# A nanobody meets a bacterial nucleotidyltransferase domain

The target is a nucleotidyltransferase domain-containing protein from a bacterium.

Target sequence: MKAHLPAYPLYGPELPASIADLVRLGVFLSDPDRVLLFGSQARGSAAPWSDWDLAFVGIRDRGGFTRLRIDVEEEPITLRDVDLVPFEEAGAGLQEEILRDGVVLYEK

Starting nanobody, numbered sequentially along the chain: QVQLQESGGGSVQAGGSLTLSCAASGYISRRAVIGWFRQAPGKENEGVAAIYVEDDGTTYADSVKGRFTISRDNAKDTVYLRMNSLKPEDTAIYYCASLFIDSITGAVISYWGQGTQVTVSS

The predicted pose of the binder on its target:
């Protein structure tokens, strides 16, 4: 039997498989309350190469989140257009954008 | 390519203990996470615990914190899941997995063992 990452139910728009898998891995490693899609992909205005902006709210395993962020930021060419934002550390303007435009992908 | 083989499953009474082993062969990325996952009958696969290859950092699901411990041997060929204070709810097939993000494609790459059954009777 070929098992896959836990099929945490994801809400919101259909995501590319690589992004959905990254969200599920991030949920497993960082144990957040929520993950939201924001930015142009959430607004439906994205060009084909637009960033995938993901906000993690209520992170309980900060070490796991930080390691994931480093892996995403430093290594994959494709994932260099992914931004993992720890919501509580974001500036007020970015928090406001996330709450205004954000689409919930995962809620614990 | 990595090959993973779980062992140590079995039947125990509630309150009992088991230790699972995951023997790894082949190349494991320094950036990999080795984790334990479980699937009970009629339920989704869920994460249980993980250990980071680079520095042995660990994470646990809330449902097992304080009862389960993940560790690696010094040769780093084997990962263990020590399960104490077992409950009937812990009954599942337990899978070992190696997970990393591929540096070229950005995909989450996973290798999985075949699973070992743990049954906890009340």
């Amino acid at each position: 039997m070929k098992a896959h990452l836990p099929a945490y139910p994801l809400y919101g728009p259909e995501l590319p498989a690589s992004i959905a898998d990254l969200v599920r891995l991030g949920v497993f490693l960082s144990d957040p309350d929520r993950v939201l899609l924001f930015g142009s992909q959430a607004r439906g205005s994205a060009a084909p190469w637009s960033d995938w902006d993901l906000a993690f709210v209520g992170i309980r395993d900060r070490g796991g989140f930080t390691r994931l962020r480093i892996d995403v930021e430093e290594e994959p060419i494709t994932l260099r257009d992914v931004d993992l934002v720890p919501f509580e550390e974001a500036g007020a303007g970015l928090q406001e954008e996330i709450l205004r435009d954000g689409v919930v992908l995962y809620e614990k | 390519q990595v090959q993973l083989q779980e062992s140590g499953g079995g039947s125990v009474q509630a309150g009992g203990s088991l230790t699972l082993s995951c023997a790894a062969s082949g190349y494991i990325s320094r950036r990999a996470v080795i984790g334990w996952f479980r699937q009970a009958p009629g339920k989704e696969n869920e994460g249980v615990a993980a250990i980071y290859v680079e520095d042995d950092g660990t994470t646990y699901a809330d449902s097992v914190k304080g009862r389960f411990t993940i560790s690696r041997d010094n040769a780093k060929d084997t990962v263990y899941l020590r399960m104490n204070s077992l409950k009937p709810e812990d009954t599942a097939i337990y899978y070992c997995a190696s997970l990393f993000i591929d540096s070229i494609t950005g995909a989450v790459i996973s290798y999985w063992g075949q699973g070992t059954q743990v049954t906890v009777s009340s």

Every structure and every effect on binding described here is computed, not measured.

## CDR1 and CDR2 against the target's helices

The first step makes two swaps in the binder, V33F and Y52F. Val33, in CDR1, rests on the target's Leu29, and Tyr52, in CDR2, lies against its Arg67. This variant is predicted to be better able to bind, and it becomes the baseline on which the next step builds.

Phe33 reaches the target's Leu25 as well as Leu29, while Phe52 keeps Arg67 and adds Leu29 and Gly64. Nonpolar rings probably cover this leucine-rich surface more fully, though the two swaps share the credit.

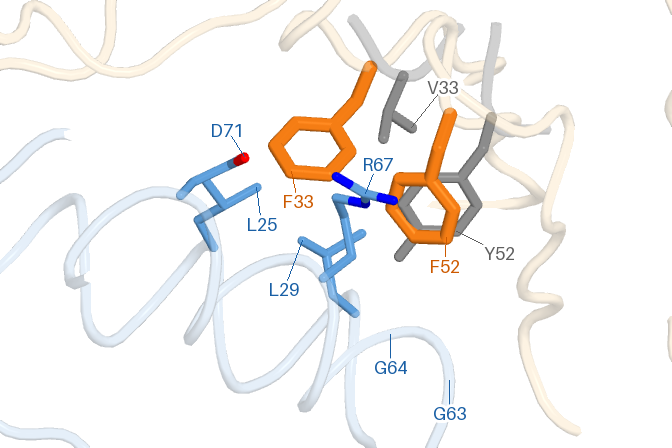
Y52F and V33F near the target's Leu25, Leu29, Arg67 and Asp71, with old side chains in gray, new ones in orange and target residues in blue. Each close-up shows one of several predicted models, with close polar atoms joined by dashes; the text counts only contacts that most of the models share.

## The tip of CDR3

Next come D102S, I104G and T105S. The binder's Asp102 and Thr105 only graze the target, whereas Ile104 packs against its Leu79 and shares a backbone hydrogen bond with it. If tested, the trio should come out ahead of the baseline, so all three swaps are kept.

The new residues make little contact themselves, and Phe52 lets go of Leu29 and Gly64. In the framework, however, Asn45 gains a backbone hydrogen bond to the target's Ala7. A less bulky, less acidic loop may settle more easily beside the target's Asp81.

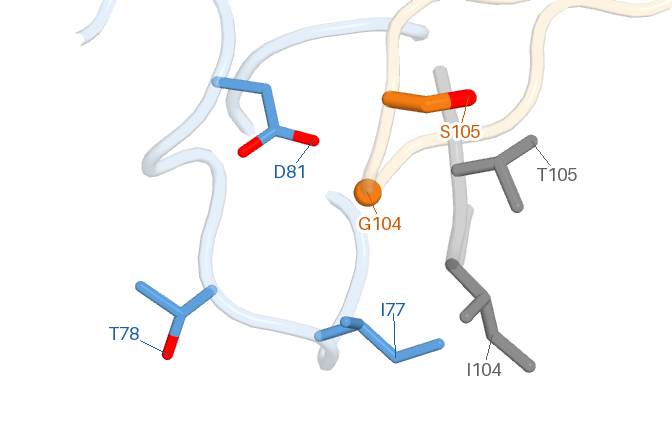
I104G and T105S near the target's Ile77, Thr78 and Asp81, with the old binder laid onto the new pose.

## Around the target's Arg67 and Asp71

R31Y and D55E alter two charged binder residues. Arg31 hovers by the target's Ile70, Asp71, Glu74 and Glu75, and Asp55 forms a salt bridge with Arg67. The predicted consequence is greatly weakened binding, and the baseline stands.

Glu55 keeps the salt bridge, but Tyr31 only brushes Asp71, and Phe33 loses a contact with Arg67. Removing a positive charge from beside an acidic patch is a plausible cost, even where direct contact is light.

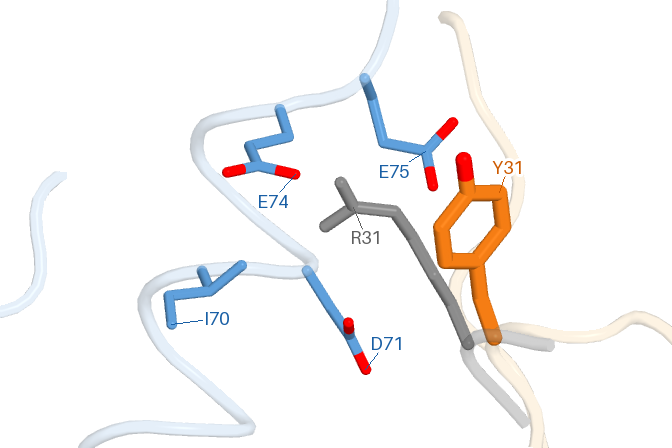
R31Y beside the target's Ile70, Asp71, Glu74 and Glu75.

The next step pairs F33W with G57I. Phe33 sits against the target's Leu29 and Arg67, and Gly57 just reaches Arg67. The variant is thought to be far less able to bind, and it is set aside.

No reliable pose emerges, so there are no new contacts to read. Both swaps add bulk near Arg67, which makes crowding a reasonable guess.

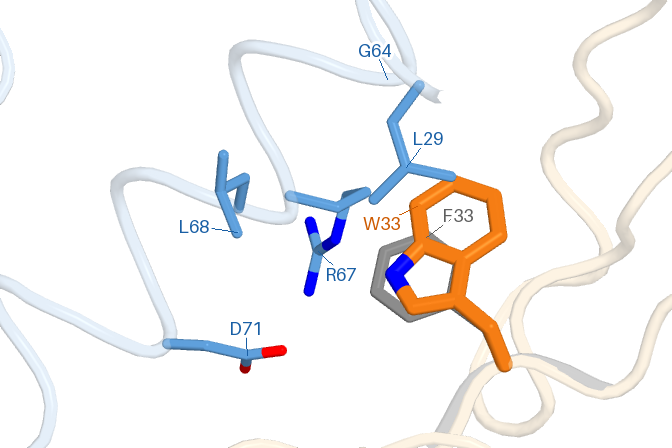
F33W among the target's Leu29, Arg67, Leu68 and Asp71.

T59F and S110Y each introduce a ring. The binder's Thr59 packs on the target's Phe28 and Leu29 and hydrogen-bonds to Asp61, while Ser110 skims Lys2. This pair is expected to land far behind the baseline.

Here too the binder's placement is uncertain. Phenylalanine cannot make threonine's hydrogen bond and needs more room, but Tyr110 could equally be responsible.

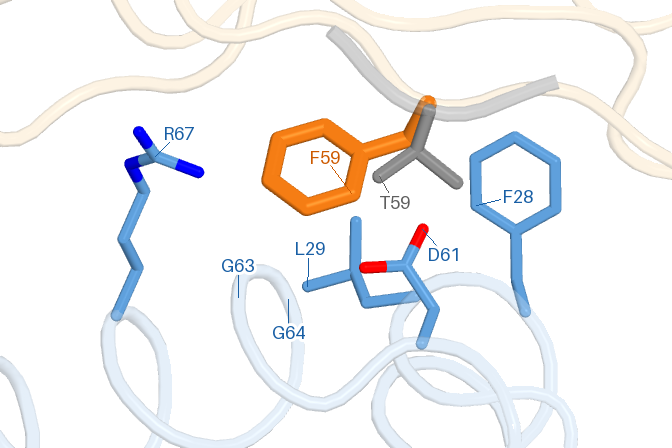
T59F near the target's Phe28, Leu29 and Asp61.

## CDR3 and the target's acidic edge

G106S and S110D change two lightly engaged binder residues. Gly106 lies near the target's Ser18, Leu22 and Val82, and Ser110 near Lys2. The computed result is weaker binding, so neither swap stays.

Ser106 now packs against Val82, and Asp110 grazes Lys2 and Leu5 without forming a salt bridge. These contacts don't explain the decline, although the loop may miss glycine's flexibility.

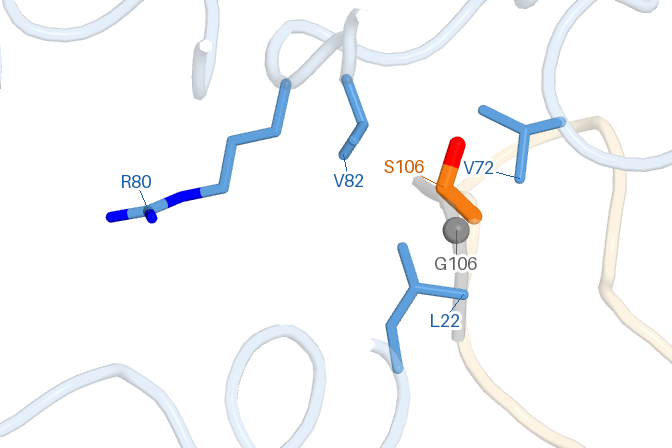
G106S near the target's Leu22, Arg80 and Val82.

S103T and G104S each enlarge the loop a little. Ser103 leans on the target's Glu75, and Gly104 sits loosely by Leu79 and Asp81. The variant is modelled as less able to bind and is dropped.

Thr103 keeps the Glu75 contact, and Ser104 adds a backbone hydrogen bond with Thr78, while the framework's Tyr95 leaves the target's His4. Glycine allows backbone angles that other residues resist, so the new bond may come with strain.

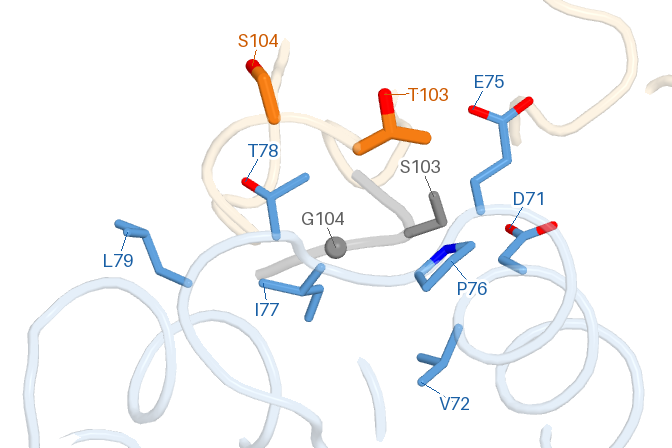
S103T and G104S alongside the target's Glu75, Ile77, Thr78 and Leu79.

The following step combines R31Y, F33Y and S103L. In the baseline, Arg31 borders the target's acidic patch, Phe33 touches Leu29 and Arg67, and Ser103 touches Glu75. A test should put this combination far behind.

Tyr33 retains its packing and hydrogen-bonds to the target's Asp71, Leu103 moves to Ile77, and Tyr31 makes only faint contact. The loss of Arg31's charge is again a suspect, though three simultaneous swaps leave the cause open.

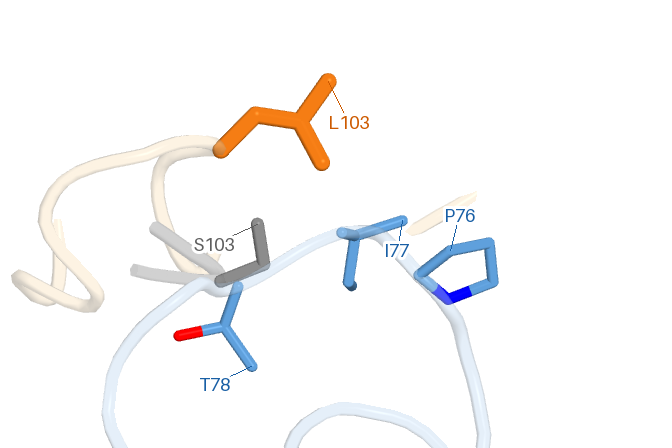
S103L near the target's Pro76, Ile77 and Thr78, with the old binder laid onto the new pose.

With R31G and I101F, one binder side chain disappears and another grows. Arg31 is still by the acidic patch, and Ile101 nestles among the target's Leu22, Leu25, Leu68 and Asp71. Predicted binding weakens sharply, and the baseline is unchanged.

Phe101 keeps Leu22 and Asp71 but trades Leu25 and Leu68 for Val72, suggesting that a flat ring fits this hollow less well than a branched chain. Gly31, meanwhile, offers the nearby acids no charge.

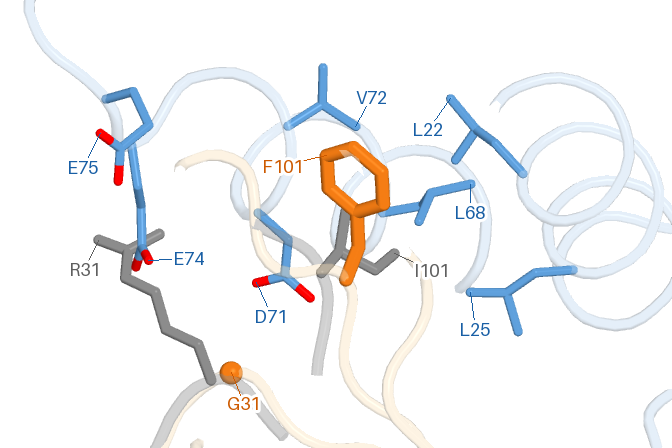
I101F and R31G with the target's Leu22, Leu25, Leu68, Asp71, Glu74 and Glu75.

F52T, S103D and G106R arrive together. Phe52 lies on the target's Arg67, Ser103 on Glu75, and Gly106 hardly meets the surface near Val82. The variant is expected to be much less able to bind and goes no further.

Arg106 forms a salt bridge with the target's Asp81, and Thr52 still reaches Arg67. But Asp103 puts a negative charge next to Glu75, and the framework loses its hold on Ala7. Repulsion and lost packing may outweigh the new ion pair.

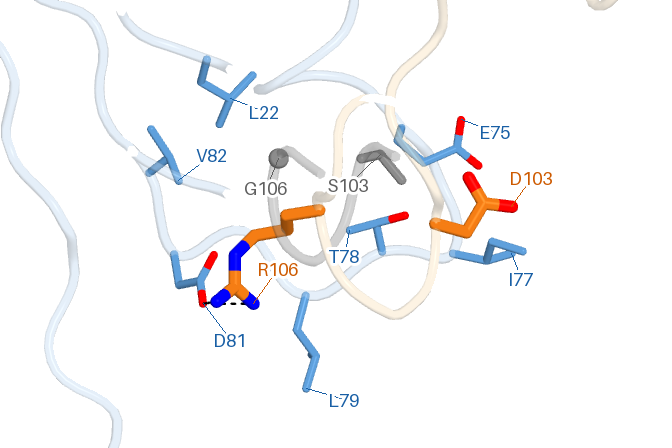
G106R and S103D near the target's Glu75, Asp81 and Val82.

I101N, S103I and A107Y all fall within CDR3. Ile101 occupies the target's leucine-lined hollow, Ser103 touches Glu75, and Ala107 brushes Ser18. If tested, this set should trail the baseline by a wide margin.

The prediction gives no dependable pose. Placing polar asparagine among leucines is a likely liability, though the two bulkier neighbors could contribute.

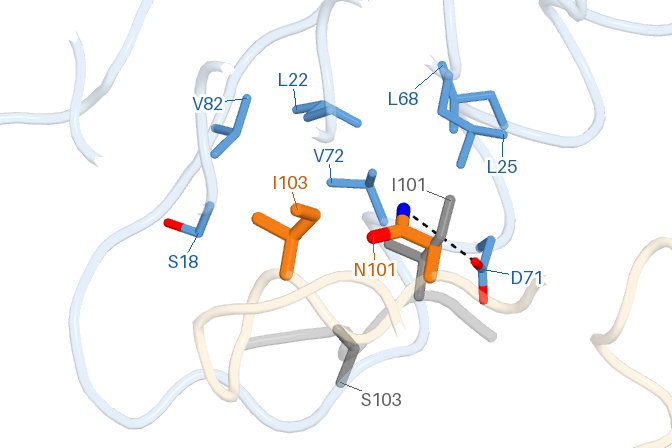
I101N and S103I near the target's Leu22, Leu25, Leu68 and Asp71.

## In and around the CDR1 contact patch

R30S and V53T change the binder's CDR1 and CDR2 at positions that have no lasting contact with the target. The predicted consequence is stronger binding, and this design becomes the baseline.

Ser30 and Thr53 don't engage the target either, but other residues shift. Arg31 now packs on the target's Ile70 and forms salt bridges with Asp71 and Glu74, and Leu99 gains Leu5, although Thr59 loses its bond to Asp61. The effect is probably indirect, perhaps through the shape of the loops.

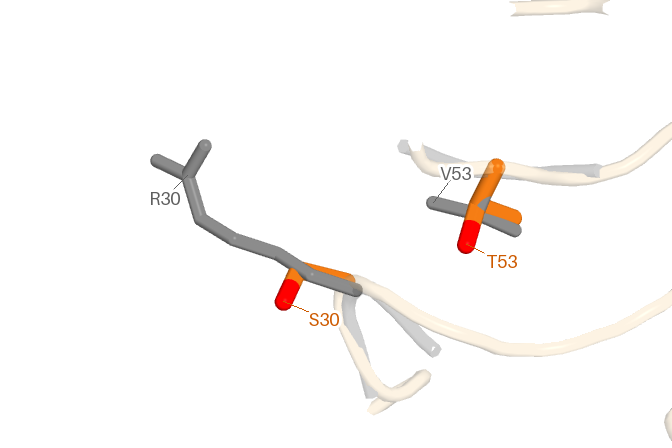
R30S and V53T, with no target residue close enough to be drawn.

F33V and S105T restore two starting residues. Phe33 spans the target's Leu29 and Arg67, while Ser105 skims Asp81 and Val82. The variant is thought to be far less able to bind, so both swaps are discarded.

Val33 reaches Leu29 but not Arg67, and the binder's Arg31 comes off Ile70. Thr105 remains peripheral. Together with the first step, this suggests that position 33 benefits from the reach of a phenylalanine.

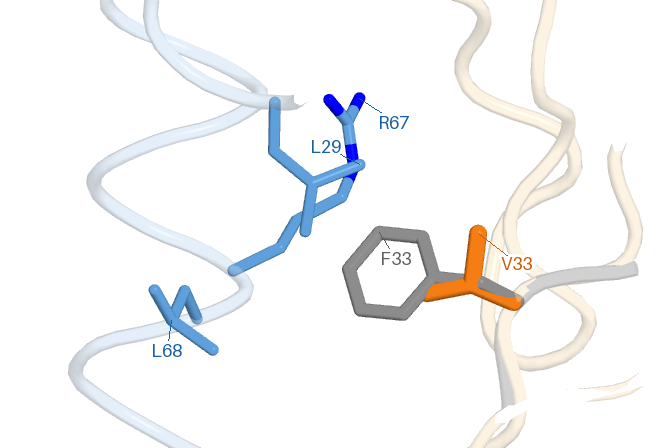
F33V beside the target's Leu29, Arg67 and Leu68.

F33Y and F52D make two binder positions more polar. Phe33 packs on the target's Leu29 and Arg67, and Phe52 on Arg67 and Ile70. The pair is predicted to finish well behind the baseline, a large drop.

Tyr33 hydrogen-bonds to Asp71 and Asp52 forms a salt bridge with Arg67, but the whole pose shifts. Arg31 loses Ile70 and its salt bridge to Asp71, while gaining one to Glu75. The new polar links seem to favor an arrangement that fits less well overall.

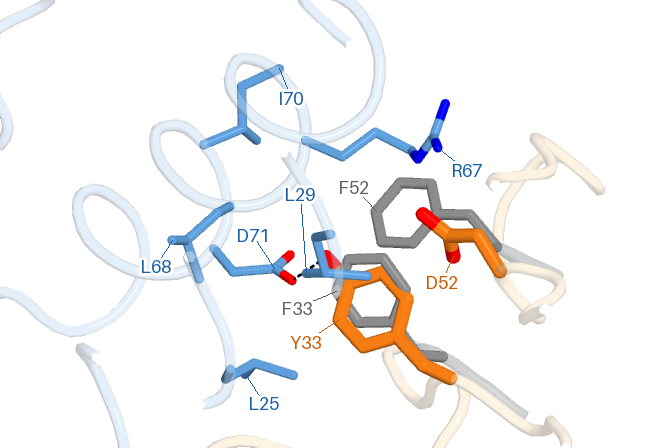
F33Y and F52D near the target's Leu29, Arg67, Ile70 and Asp71.

Next, R31K accompanies F33V. Arg31 packs against the target's Ile70 and pairs with Asp71 and Glu74, and Phe33 covers Leu29 and Arg67. The computed effect is much weaker binding, and the baseline holds.

Lys31 keeps only the salt bridge to Glu74, and Val33 only Leu29. Arginine's broad, flat tip may span neighboring acids better than lysine can, but F33V could account for the decline by itself.

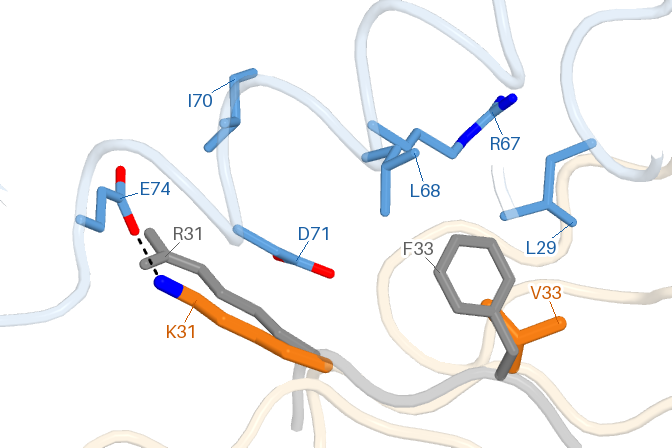
R31K and F33V with the target's Leu29, Arg67, Ile70, Asp71 and Glu74.

R31L and S105G replace the arginine that links the target's Asp71 and Glu74 and the serine that grazes Asp81 and Val82. This variant is modelled as far less able to bind and is not kept.

Leu31 scarcely meets the acids, and Gly105 just brushes Ile77. The binder's Leu99 and Ile101 also lose Leu25 and Leu22, respectively. The missing salt bridges are a likely cause, since leucine has no charge to offer.

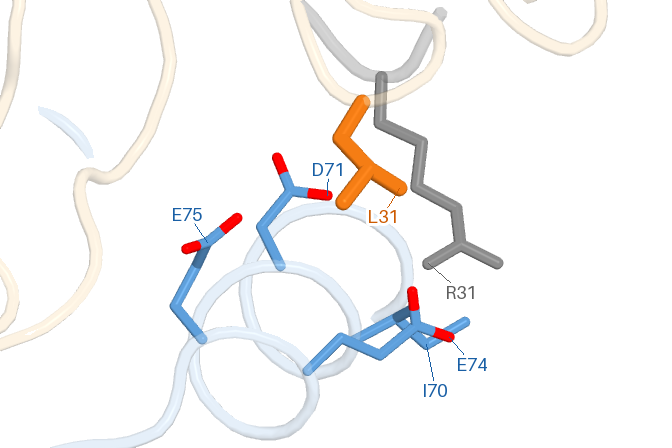
R31L facing the target's Ile70, Asp71, Glu74 and Glu75.

## CDR3 on the leucine patch

I101H and S105N bring polar groups into CDR3. Ile101 packs among the target's Leu22, Leu25 and Leu68, and Ser105 lies lightly by Asp81 and Val82. In a test, the pair should fall far behind the baseline.

His101 leaves the leucines for Asp71 and Val72, and both new residues hydrogen-bond with Asp81. Arg31 also loses its salt bridge to Asp71. Hydrogen bonds, which compete with water, are probably poor payment for buried nonpolar surface.

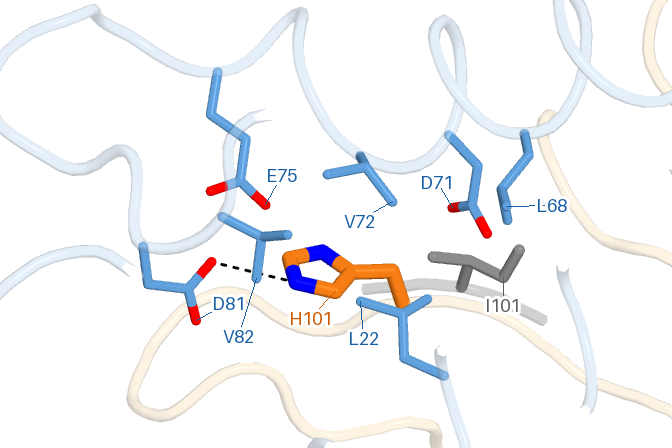
I101H among the target's Leu22, Leu68, Asp71, Val72 and Asp81.

G104I and V108L both add nonpolar bulk. The binder's Gly104 now shares a backbone hydrogen bond with the target's Asp81, and Val108 packs on Asp21, Leu22 and Leu25. The predicted consequence is greatly weakened binding, so the baseline stays.

Ile104 makes no stable contact, Leu108 loses Leu22, and the framework slips from the target's Ala7. Since serine at 104 also accompanied a decline, this loop may need glycine to lie against the target.

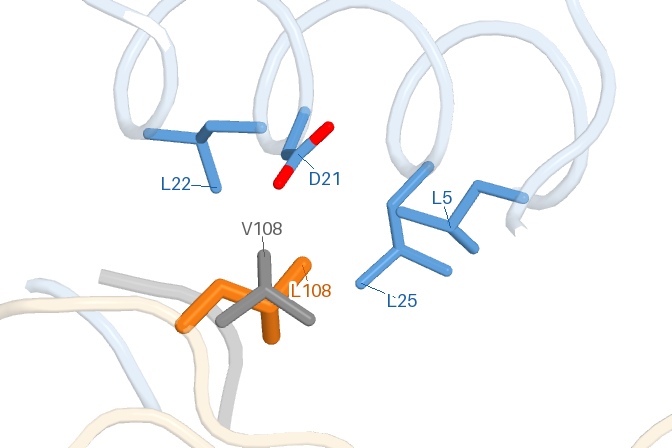
V108L near the target's Leu5, Asp21, Leu22 and Leu25.

## What this target wants

The best design is the baseline established by R30S and V53T, which also carries V33F, Y52F, D102S, I104G and T105S. It is predicted to bind far better than the starting nanobody, with a confidently modelled interface.

Final sequence: QVQLQESGGGSVQAGGSLTLSCAASGYISSRAFIGWFRQAPGKENEGVAAIFTEDDGTTYADSVKGRFTISRDNAKDTVYLRMNSLKPEDTAIYYCASLFISSGSGAVISYWGQGTQVTVSS

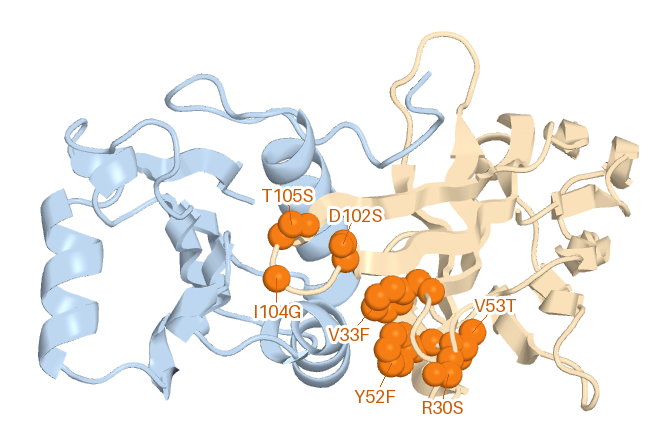
The whole final complex, with the target in pale blue, the binder in pale orange and the side chains that differ from the start as orange spheres.

The predictions favor a nonpolar center with well-matched shapes. The binder's Leu99, Ile101 and Val108 cover the target's Leu5, Leu22, Leu25 and Leu68, with branched aliphatic side chains the apparent preference. Phenylalanines at 33 and 52 flank Arg67, reaching Leu29 and Ile70 respectively, and the compact Thr59 rests on Phe28 and Leu29.

Around that center, they favor complementary charges: the binder's Arg31 against the target's Asp71 and Glu74, and Asp55 against Arg67. The tip of CDR3 fares best with small residues, including a Gly104 whose backbone pairs with Asp81. Framework residues Phe37, Glu44, Asn45, Tyr95 and Trp112, never swapped here, hold the target's N-terminal stretch.

The predictions disfavor replacing Arg31 or Phe33, putting polar or aromatic residues at 101, and adding bulk or negative charge at the CDR3 tip. Because every step combines swaps, each of these preferences is an inference. Still, several variants gain a hydrogen bond or salt bridge and fall behind anyway, so a new polar contact is best judged by the packing it displaces.